# Nanobody substitutions against a tetratricopeptide repeat protein

Target, a tetratricopeptide repeat protein from Gammaproteobacteria: MALIENLEAMLAQGKDSAMLRFGLGSAYFNERRYDEAIPHLRHCLTLDSGYTAAYKLLGRSLQKQGQPEEAYDVLQIGLEKALASGDKQIEREIRTFLKKNEA

Starting nanobody (VHH), numbered sequentially along the chain: QVQLVESGGGLVQAGGSLRLSCAASGFTFNVWRMEWYRQAPGKEREGPLAAIISGHGTRYADSVKGRFTISRDNAKNTVYLQMNSLKPEDTAVYYCNVRDLLKGRPDGNYWGQGTQVTVSA

In silico complex, binder last:
């Protein structure tokens, strides 16, 4: 609530960055507002296609919105990024989400 | 604007091979999924026959698995469909489709005009 409003205000001021977009996407995700998280997470990846955590949340949000085929694609790309960077926690989380997708 | 142009179709005898190309322009190939579809005369469009994502993932329909291979050349912004062991039932117009995974609906989904493949007995 207050967090989302503050982040939206920063965006309205033109402070559009990958970090801000991820913050908005994460905040909406944590409130289970997946339809609102998705555009910010996509924009985060447009600004920085190496933002591994954004692939994770985007994929999970797409699963929650009934789009398992797109979620699979995004999670697979995110998994490759996590493996390349050695981020074991994100790797494990993405593998868990992929098991729920199976499509 | 985003454009996809298929090429490489033609007439081939059963058991033969063709390589289709889908050349893309007007967008960046950073995060995407590209698919091949086909439509035989009088039938509904079938697909995806093969799909490739901007990572390493590929997927195939059972009807073409083992005979068709999807691949890409990022330097040319082009995706290929290698079709081996062709059968008369593979006769169709083949279409490529690309989805920019970072664009929201309804944008980010683009189709080519198709290329004809005819396989004679």
């Amino acid at each position: 609530m207050a967090l989302i409003e503050n982040l939206e205000a920063m965006l309205a001021q033109g402070k559009d960055s990958a970090m801000l977009r991820f913050g908005l996407g994460s905040a909406y995700f944590n409130e289970r507002r997946y339809d609102e998280a998705i555009p910010h997470l996509r924009h985060c990846l447009t600004l920085d296609s190496g933002y591994t955590a954004a692939y994770k949340l985007l994929g999970r949000s797409l699963q929650k919105q009934g789009q398992p085929e797109e979620a699979y694609d995004v999670l697979q790309i995110g998994l490759e990024k996590a493996l390349a960077s050695g981020d074991k926690q994100i790797e494990r989380e993405i593998r868990t989400f992929l098991k729920k997708n199976e499509a | 604007q985003v454009q996809l142009v298929e090429s490489g179709g033609g007439l081939v005898q059963a058991g033969g091979s063709l390589r289709l190309s889908c050349a893309a322009s007007g967008f960046t190939f950073n995060v995407w999924r590209m698919e091949w579809y086909r439509q035989a005369p009088g039938k509904e469009r079938e697909g995806p026959l093969a799909a490739i994502i901007s990572g390493h993932g590929t997927r195939y329909a059972d009807s073409v698995k083992g005979r068709f291979t999807i691949s890409r050349d990022n330097a040319k912004n082009t995706v290929y469909l290698q079709m081996n062991s062709l059968k008369p039932e593979d006769t169709a117009v083949y279409y490529c489709n690309v989805r920019d995974l970072l664009k929201g609906r309804p944008d980010g989904n683009y189709w080519g005009q198709g290329t004809q493949v005819t396989v004679s007995a």

Every binding outcome here comes from assessing a predicted structure, so structures and outcomes alike are computed, not measured.

## CDR2 and CDR3 against the target helices

The first step, S54N/L102I/K103T, was predicted to bind far more weakly than the starting design. Binder L102 had rested against target L45, while binder S54 and K103 only grazed target I77 and R42, respectively. The variant could not be placed reliably on the target, and the loss could not be assigned to any one substitution. The starting design remained the baseline.

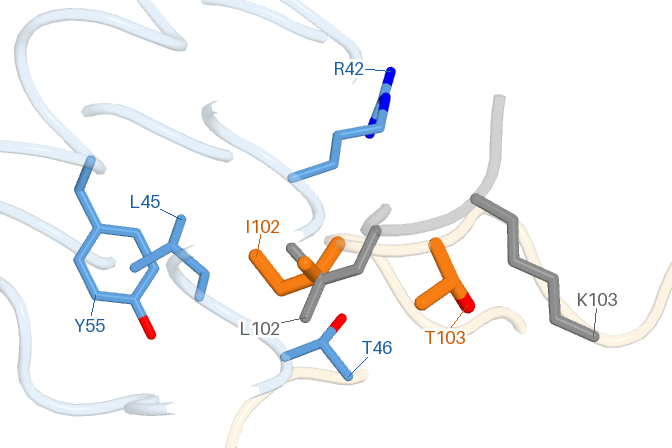
L102I and K103T near target R42, L45, T46 and Y55, with old side chains in gray, new ones in orange and target residues in blue. These views use one predicted model apiece and draw its polar contacts as dashes; the text follows the consensus of the predictions, so the two can differ.

I53L in CDR2 ranked better and became the baseline. Isoleucine had lain against target D73, whereas leucine also reached Q76 and I77 on the next helical turn. Moving the side-chain branch one carbon outward probably let the same volume cover more of the helix. Elsewhere, binder R99 came close to the similarly charged target R42.

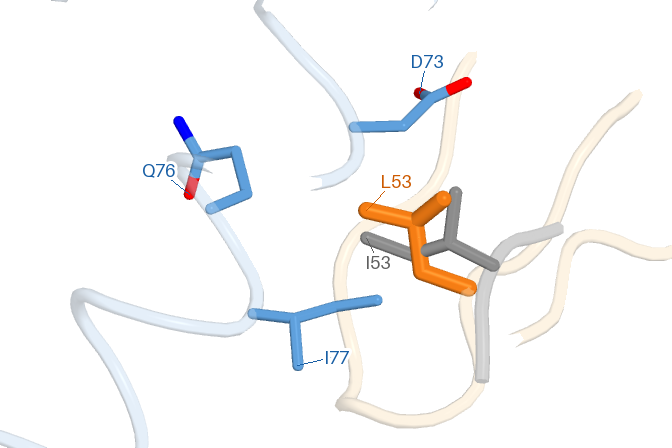
I53L beside target D73, Q76 and I77.

With R99S in CDR3, computed binding went down sharply, so arginine stayed. Although close to target R42, it had formed a salt bridge with target E70, and the serine variant had no dependable binding position. Pairing with the glutamate was apparently worth more than any relief from repulsion.

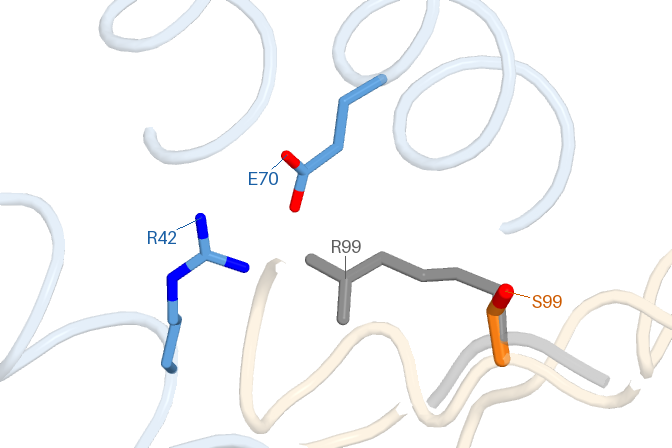
R99S with target R42 and E70.

L53N/R99S/L101H ranked far worse than the baseline and was dropped. It removed the same salt bridge, along with the leucine lying along target D73, Q76 and I77 and the CDR3 leucine touching target D73. The resulting complex was too uncertain to interpret. Since R99S alone had caused a large loss, this step said little about the other substitutions.

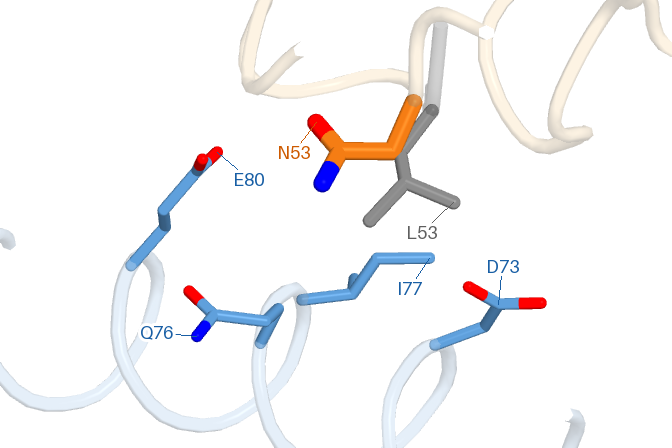
L53N, overlaid on the earlier design's pose, near target D73, Q76, I77 and E80.

## The framework and the CDR3 rim

P48G/K103R/G104R was predicted to strengthen binding, and all three substitutions entered the baseline. The contacts did not explain the gain. Framework position 48 had no stable target contact before or after, binder residue 103 still brushed target R42 and E70, and residue 104 still brushed R42. Altered flexibility or added positive charge near an acidic helix may have helped, but none of the substitutions was tested alone.

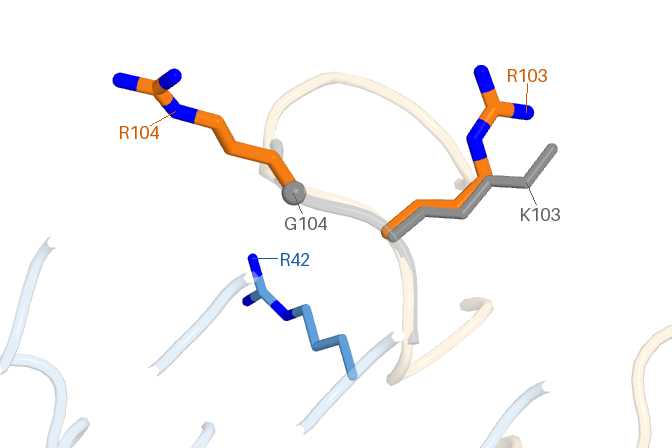
K103R and G104R near target R42.

## Nonpolar contacts and their surrounding loops

V31L in CDR1 was predicted to weaken binding greatly and was not kept. Valine had sat against target Y55, and with leucine the nanobody's placement became uncertain. Both side chains are hydrophobic, which suggests that this spot depended on valine's smaller size or its branching close to the backbone.

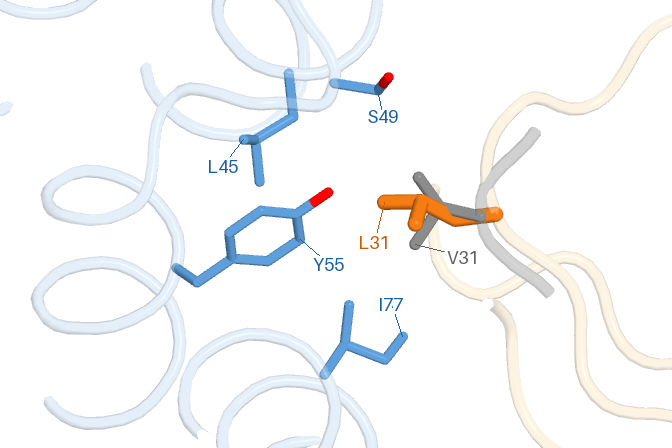
V31L among target L45, S49, Y55 and I77.

Computed binding fell steeply with L101I/L102P/R105D, leaving the baseline unchanged. Binder L101 had contacted target D73, binder L102 had covered target R42, L45 and T46, and binder R105 had skimmed target E70. No trustworthy complex emerged for the variant. Proline could have distorted the loop and aspartate could have repelled E70, but their effects were not separated.

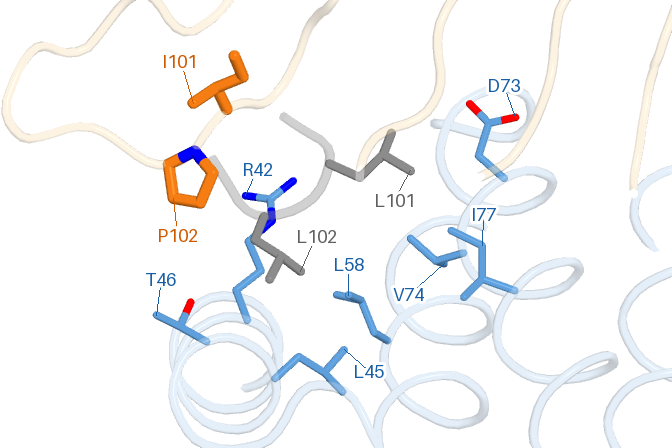
L102P and L101I, overlaid on the earlier design's pose, with target R42, L45, T46, D73, V74 and I77.

P106S ranked about the same as the baseline and was not adopted. Neither proline nor serine at this CDR3 position touched the target consistently. A backbone hydrogen bond appeared between binder L101 and target R42, without a noticeable benefit.

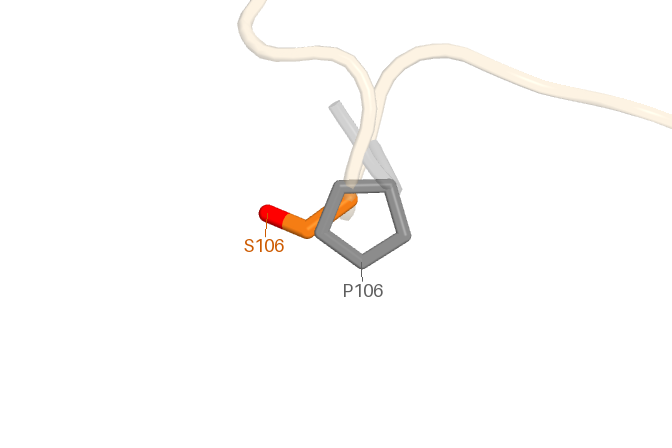
P106S, with no target residue close enough to be drawn.

The L53F variant was predicted to bind much more weakly, and leucine was retained. Phenylalanine still met target D73 and I77 but lost Q76. The backbone hydrogen bond between binder L101 and target R42 appeared here too, without offsetting the loss. A flat, rigid ring may follow this helical surface less well than leucine does.

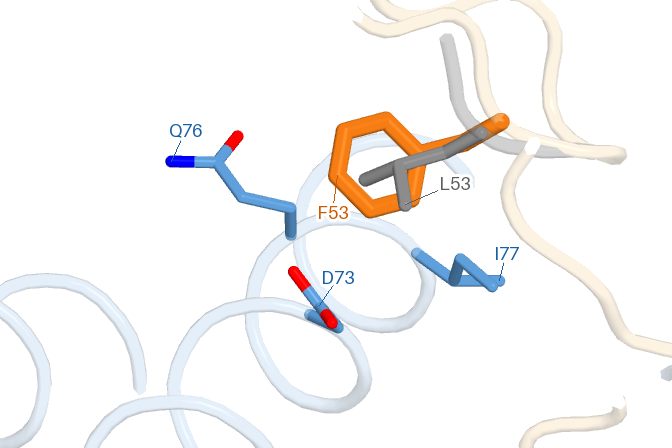
L53F beside target D73, Q76 and I77.

With F29S in CDR1, computed binding went up, making this the new baseline. Neither residue held a lasting contact with the target. The new contacts were in CDR3, where binder L101 gained the backbone hydrogen bond to target R42 and settled against target E70 and V74. The effect was probably indirect, with removal of the bulky ring changing how the loops sat. Because the hydrogen bond had appeared earlier without a gain, the added packing seemed the likelier contributor.

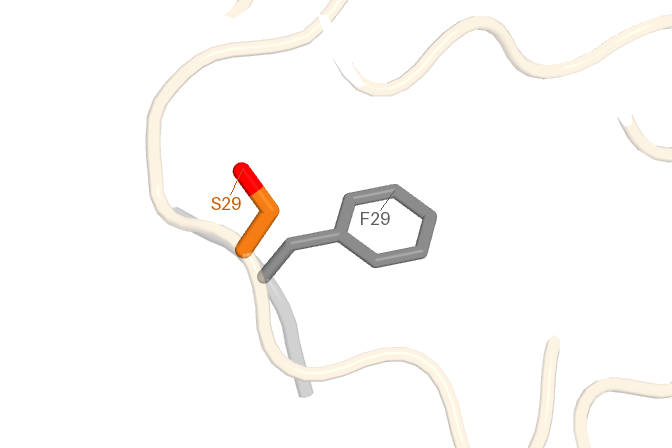
F29S, with no target residue within drawing distance.

## CDR3 and CDR2 along the acidic helix

L101N ranked far worse and was discarded. Leucine had nestled against target E70, D73 and V74 and made the backbone hydrogen bond to R42, while the asparagine variant could not be positioned with confidence. Asparagine is similar in size but polar, so the site seemed to need a nonpolar group. Even acidic residues offer carbon atoms for such a group to lean on.

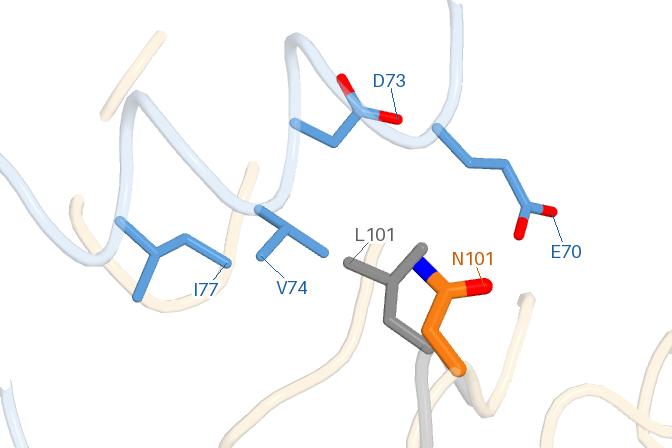
L101N, overlaid on the earlier design's pose, near target E70, D73, V74 and I77.

L53Y/L101I/R105K was predicted to weaken binding, so the baseline stood. Binder Y53 kept leucine's contacts and added a hydrogen bond to target D73, and binder K105 turned a glancing contact with target E70 into close packing and a salt bridge. However, binder I101 retained only target D73. Binder V31 also lost target Y55, and binder R59 lost its salt bridge to D73. The new polar bonds apparently did not repay these losses, though no single substitution could be blamed.

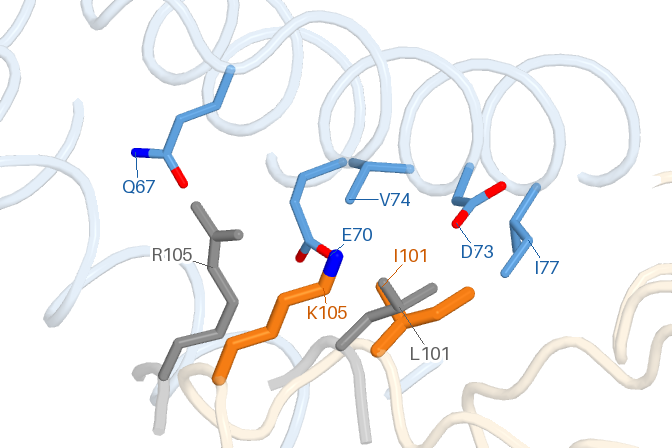
L101I and R105K with target Q67, E70, D73, V74 and I77.

G55D/L101V/L102I sent computed binding far down and was set aside. Binder G55 had lightly touched target I77 and E80, while the two leucines had spanned the target helices carrying R42 and D73. The variant gave no reliable arrangement to inspect. An aspartate near E80 could be repelled, and β-branched residues might not reproduce the leucines' fit, but this step could not distinguish those explanations.

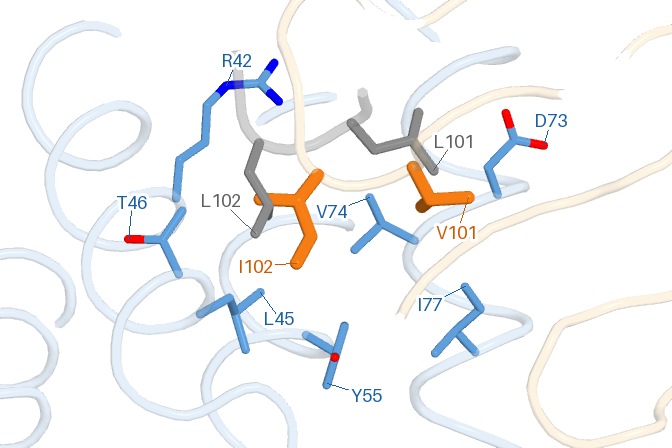
L101V and L102I with target R42, L45, T46, Y55, D73, V74 and I77.

S54I in CDR2 was predicted to bind far more weakly and was not carried forward. Serine had made only marginal contact with target I77, yet its replacement left the binding position unresolved. That faint contact did not account for so large a loss. There may be little room here, which would also fit the earlier variant containing S54N.

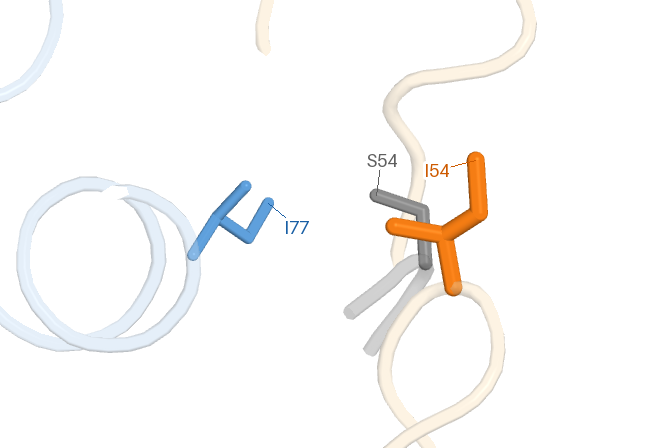
S54I next to target I77.

## The loops around target R42, E70 and Y55

P106S, tried again on the baseline that now carried S29, left computed binding essentially unchanged. As before, neither side chain engaged the target steadily, and proline was kept. The similar result in both backgrounds suggested that the loop did not rely on proline's rigidity here.

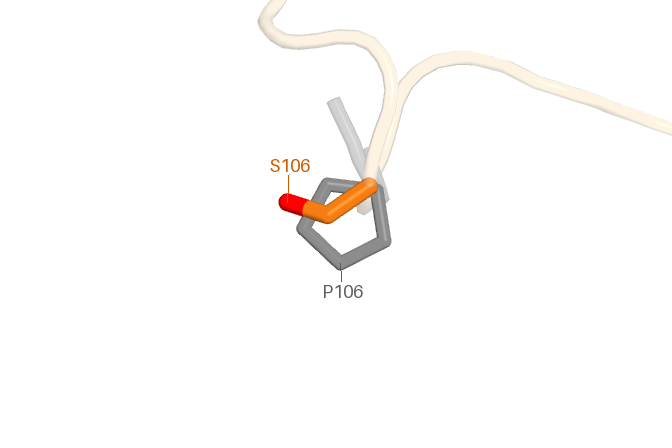
P106S, with no target residue near enough to show.

L102V ranked far worse, so leucine remained. Valine touched the same target residues, R42, L45 and T46, but neighboring contacts changed. Binder R99 no longer lay close to target R42 and lost its salt bridge to target E70, and binder L101 also lost E70. The shorter side chain may have kept its own contacts only by shifting the rest of CDR3.

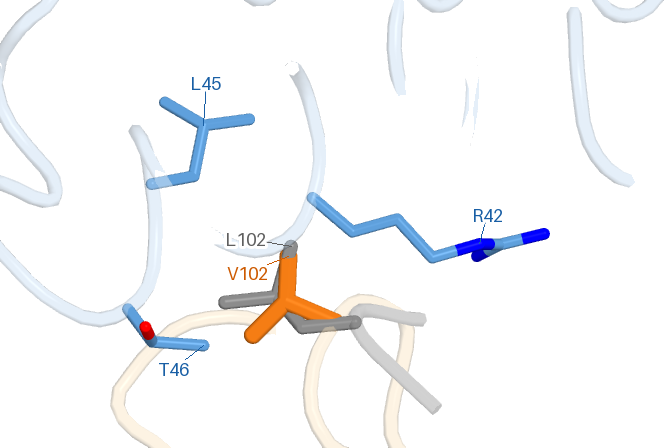
L102V against target R42, L45 and T46.

Computed binding went down with R99Y, which was not kept. Tyrosine lay against target E70 and hydrogen-bonded to it, replacing the salt bridge and removing the positive charge near target R42. Binder L101 lost its backbone hydrogen bond to R42. The drop was milder than that of R99S on an earlier baseline, consistent with a neutral contact to E70 partly standing in for a charged one.

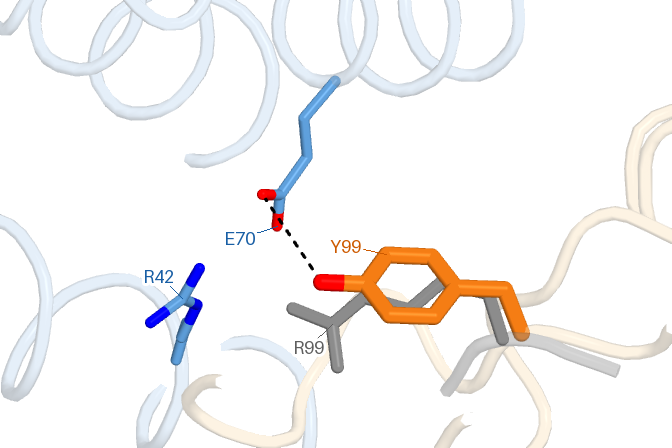
R99Y with target R42 and E70.

V31P/G55N/R104W was predicted to weaken binding severely, and the baseline held. Binder V31 had leaned on target Y55, while binder G55 had only fringe contact with target I77 and E80, as had binder R104 with target R42. The variant's placement was too doubtful to show new contacts. Adding proline and removing glycine both restrict the backbone, and tryptophan adds bulk, so any of them could have contributed.

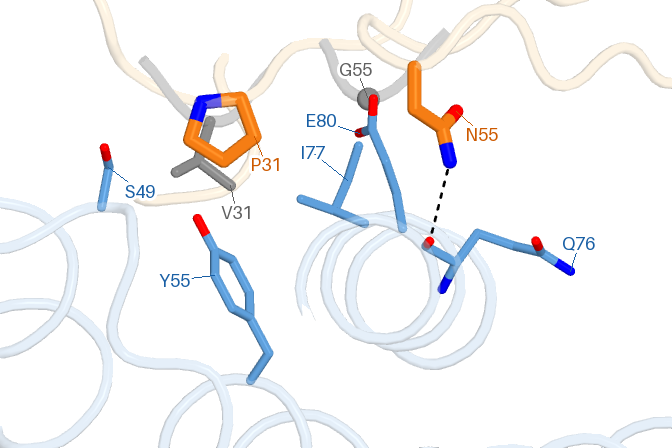
V31P and G55N with target S49, Y55, Q76, I77 and E80.

L101F ranked worse than the baseline and was not adopted. Phenylalanine preserved the backbone hydrogen bond to target R42 and the contacts with target E70, D73 and V74, and it also reached I77. The contacts alone therefore did not explain the result. The larger ring may have fitted less comfortably despite touching more of the helix.

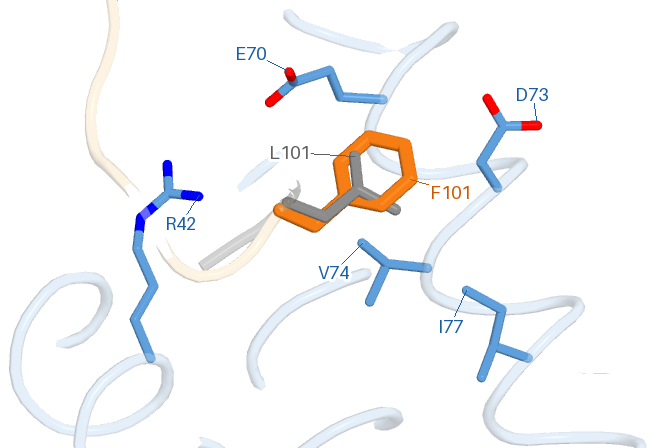
L101F among target R42, E70, D73, V74 and I77.

## The whole interface

The best design carried F29S/P48G/I53L/K103R/G104R. It was predicted to bind far more tightly than the starting nanobody, and its interface was modelled with confidence.

Its sequence: QVQLVESGGGLVQAGGSLRLSCAASGFTSNVWRMEWYRQAPGKEREGGLAAILSGHGTRYADSVKGRFTISRDNAKNTVYLQMNSLKPEDTAVYYCNVRDLLRRRPDGNYWGQGTQVTVSA

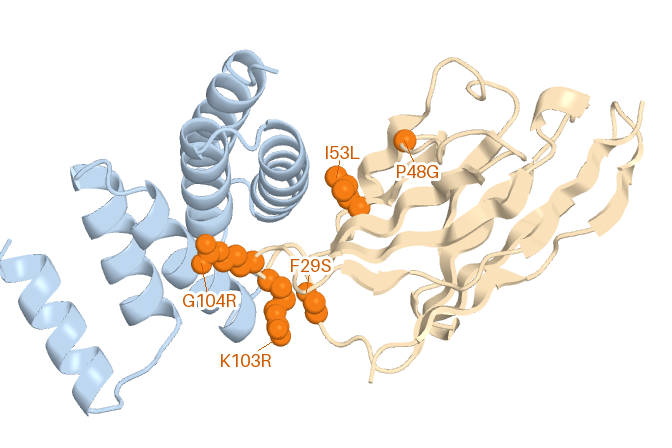
The whole final complex, with the target in pale blue, the binder in pale orange and side chains that differ from the start as orange spheres.

The predictions favored aliphatic side chains of particular shapes: binder L53 along target D73, Q76 and I77, binder L101 on target E70, D73 and V74, binder L102 on target R42, L45 and T46, and the smaller binder V31 on target Y55. Positive partners for the acidic helix accompanied them, with binder R99 paired with target E70 and binder R33 and R59 with target D73. Backbone hydrogen bonds linked binder L101 to target R42, and binder H56 and G57 to target E80. Binder positions 33, 56, 57 and 59 were never varied, so their importance was inferred from structure alone.

Away from the main contacts, the predictions favored serine at binder position 29 and the combination of G48, R103 and R104, and they accepted either proline or serine at 106. They argued against phenylalanine at 53 or 101, asparagine at 101, shortening 102 to valine, enlarging 31 to leucine or 54 to isoleucine, and giving up the charge at 99. Overall, the preferred binder had leucines at 53, 101 and 102, small residues at 31 and 54, and arginines facing target E70 and D73.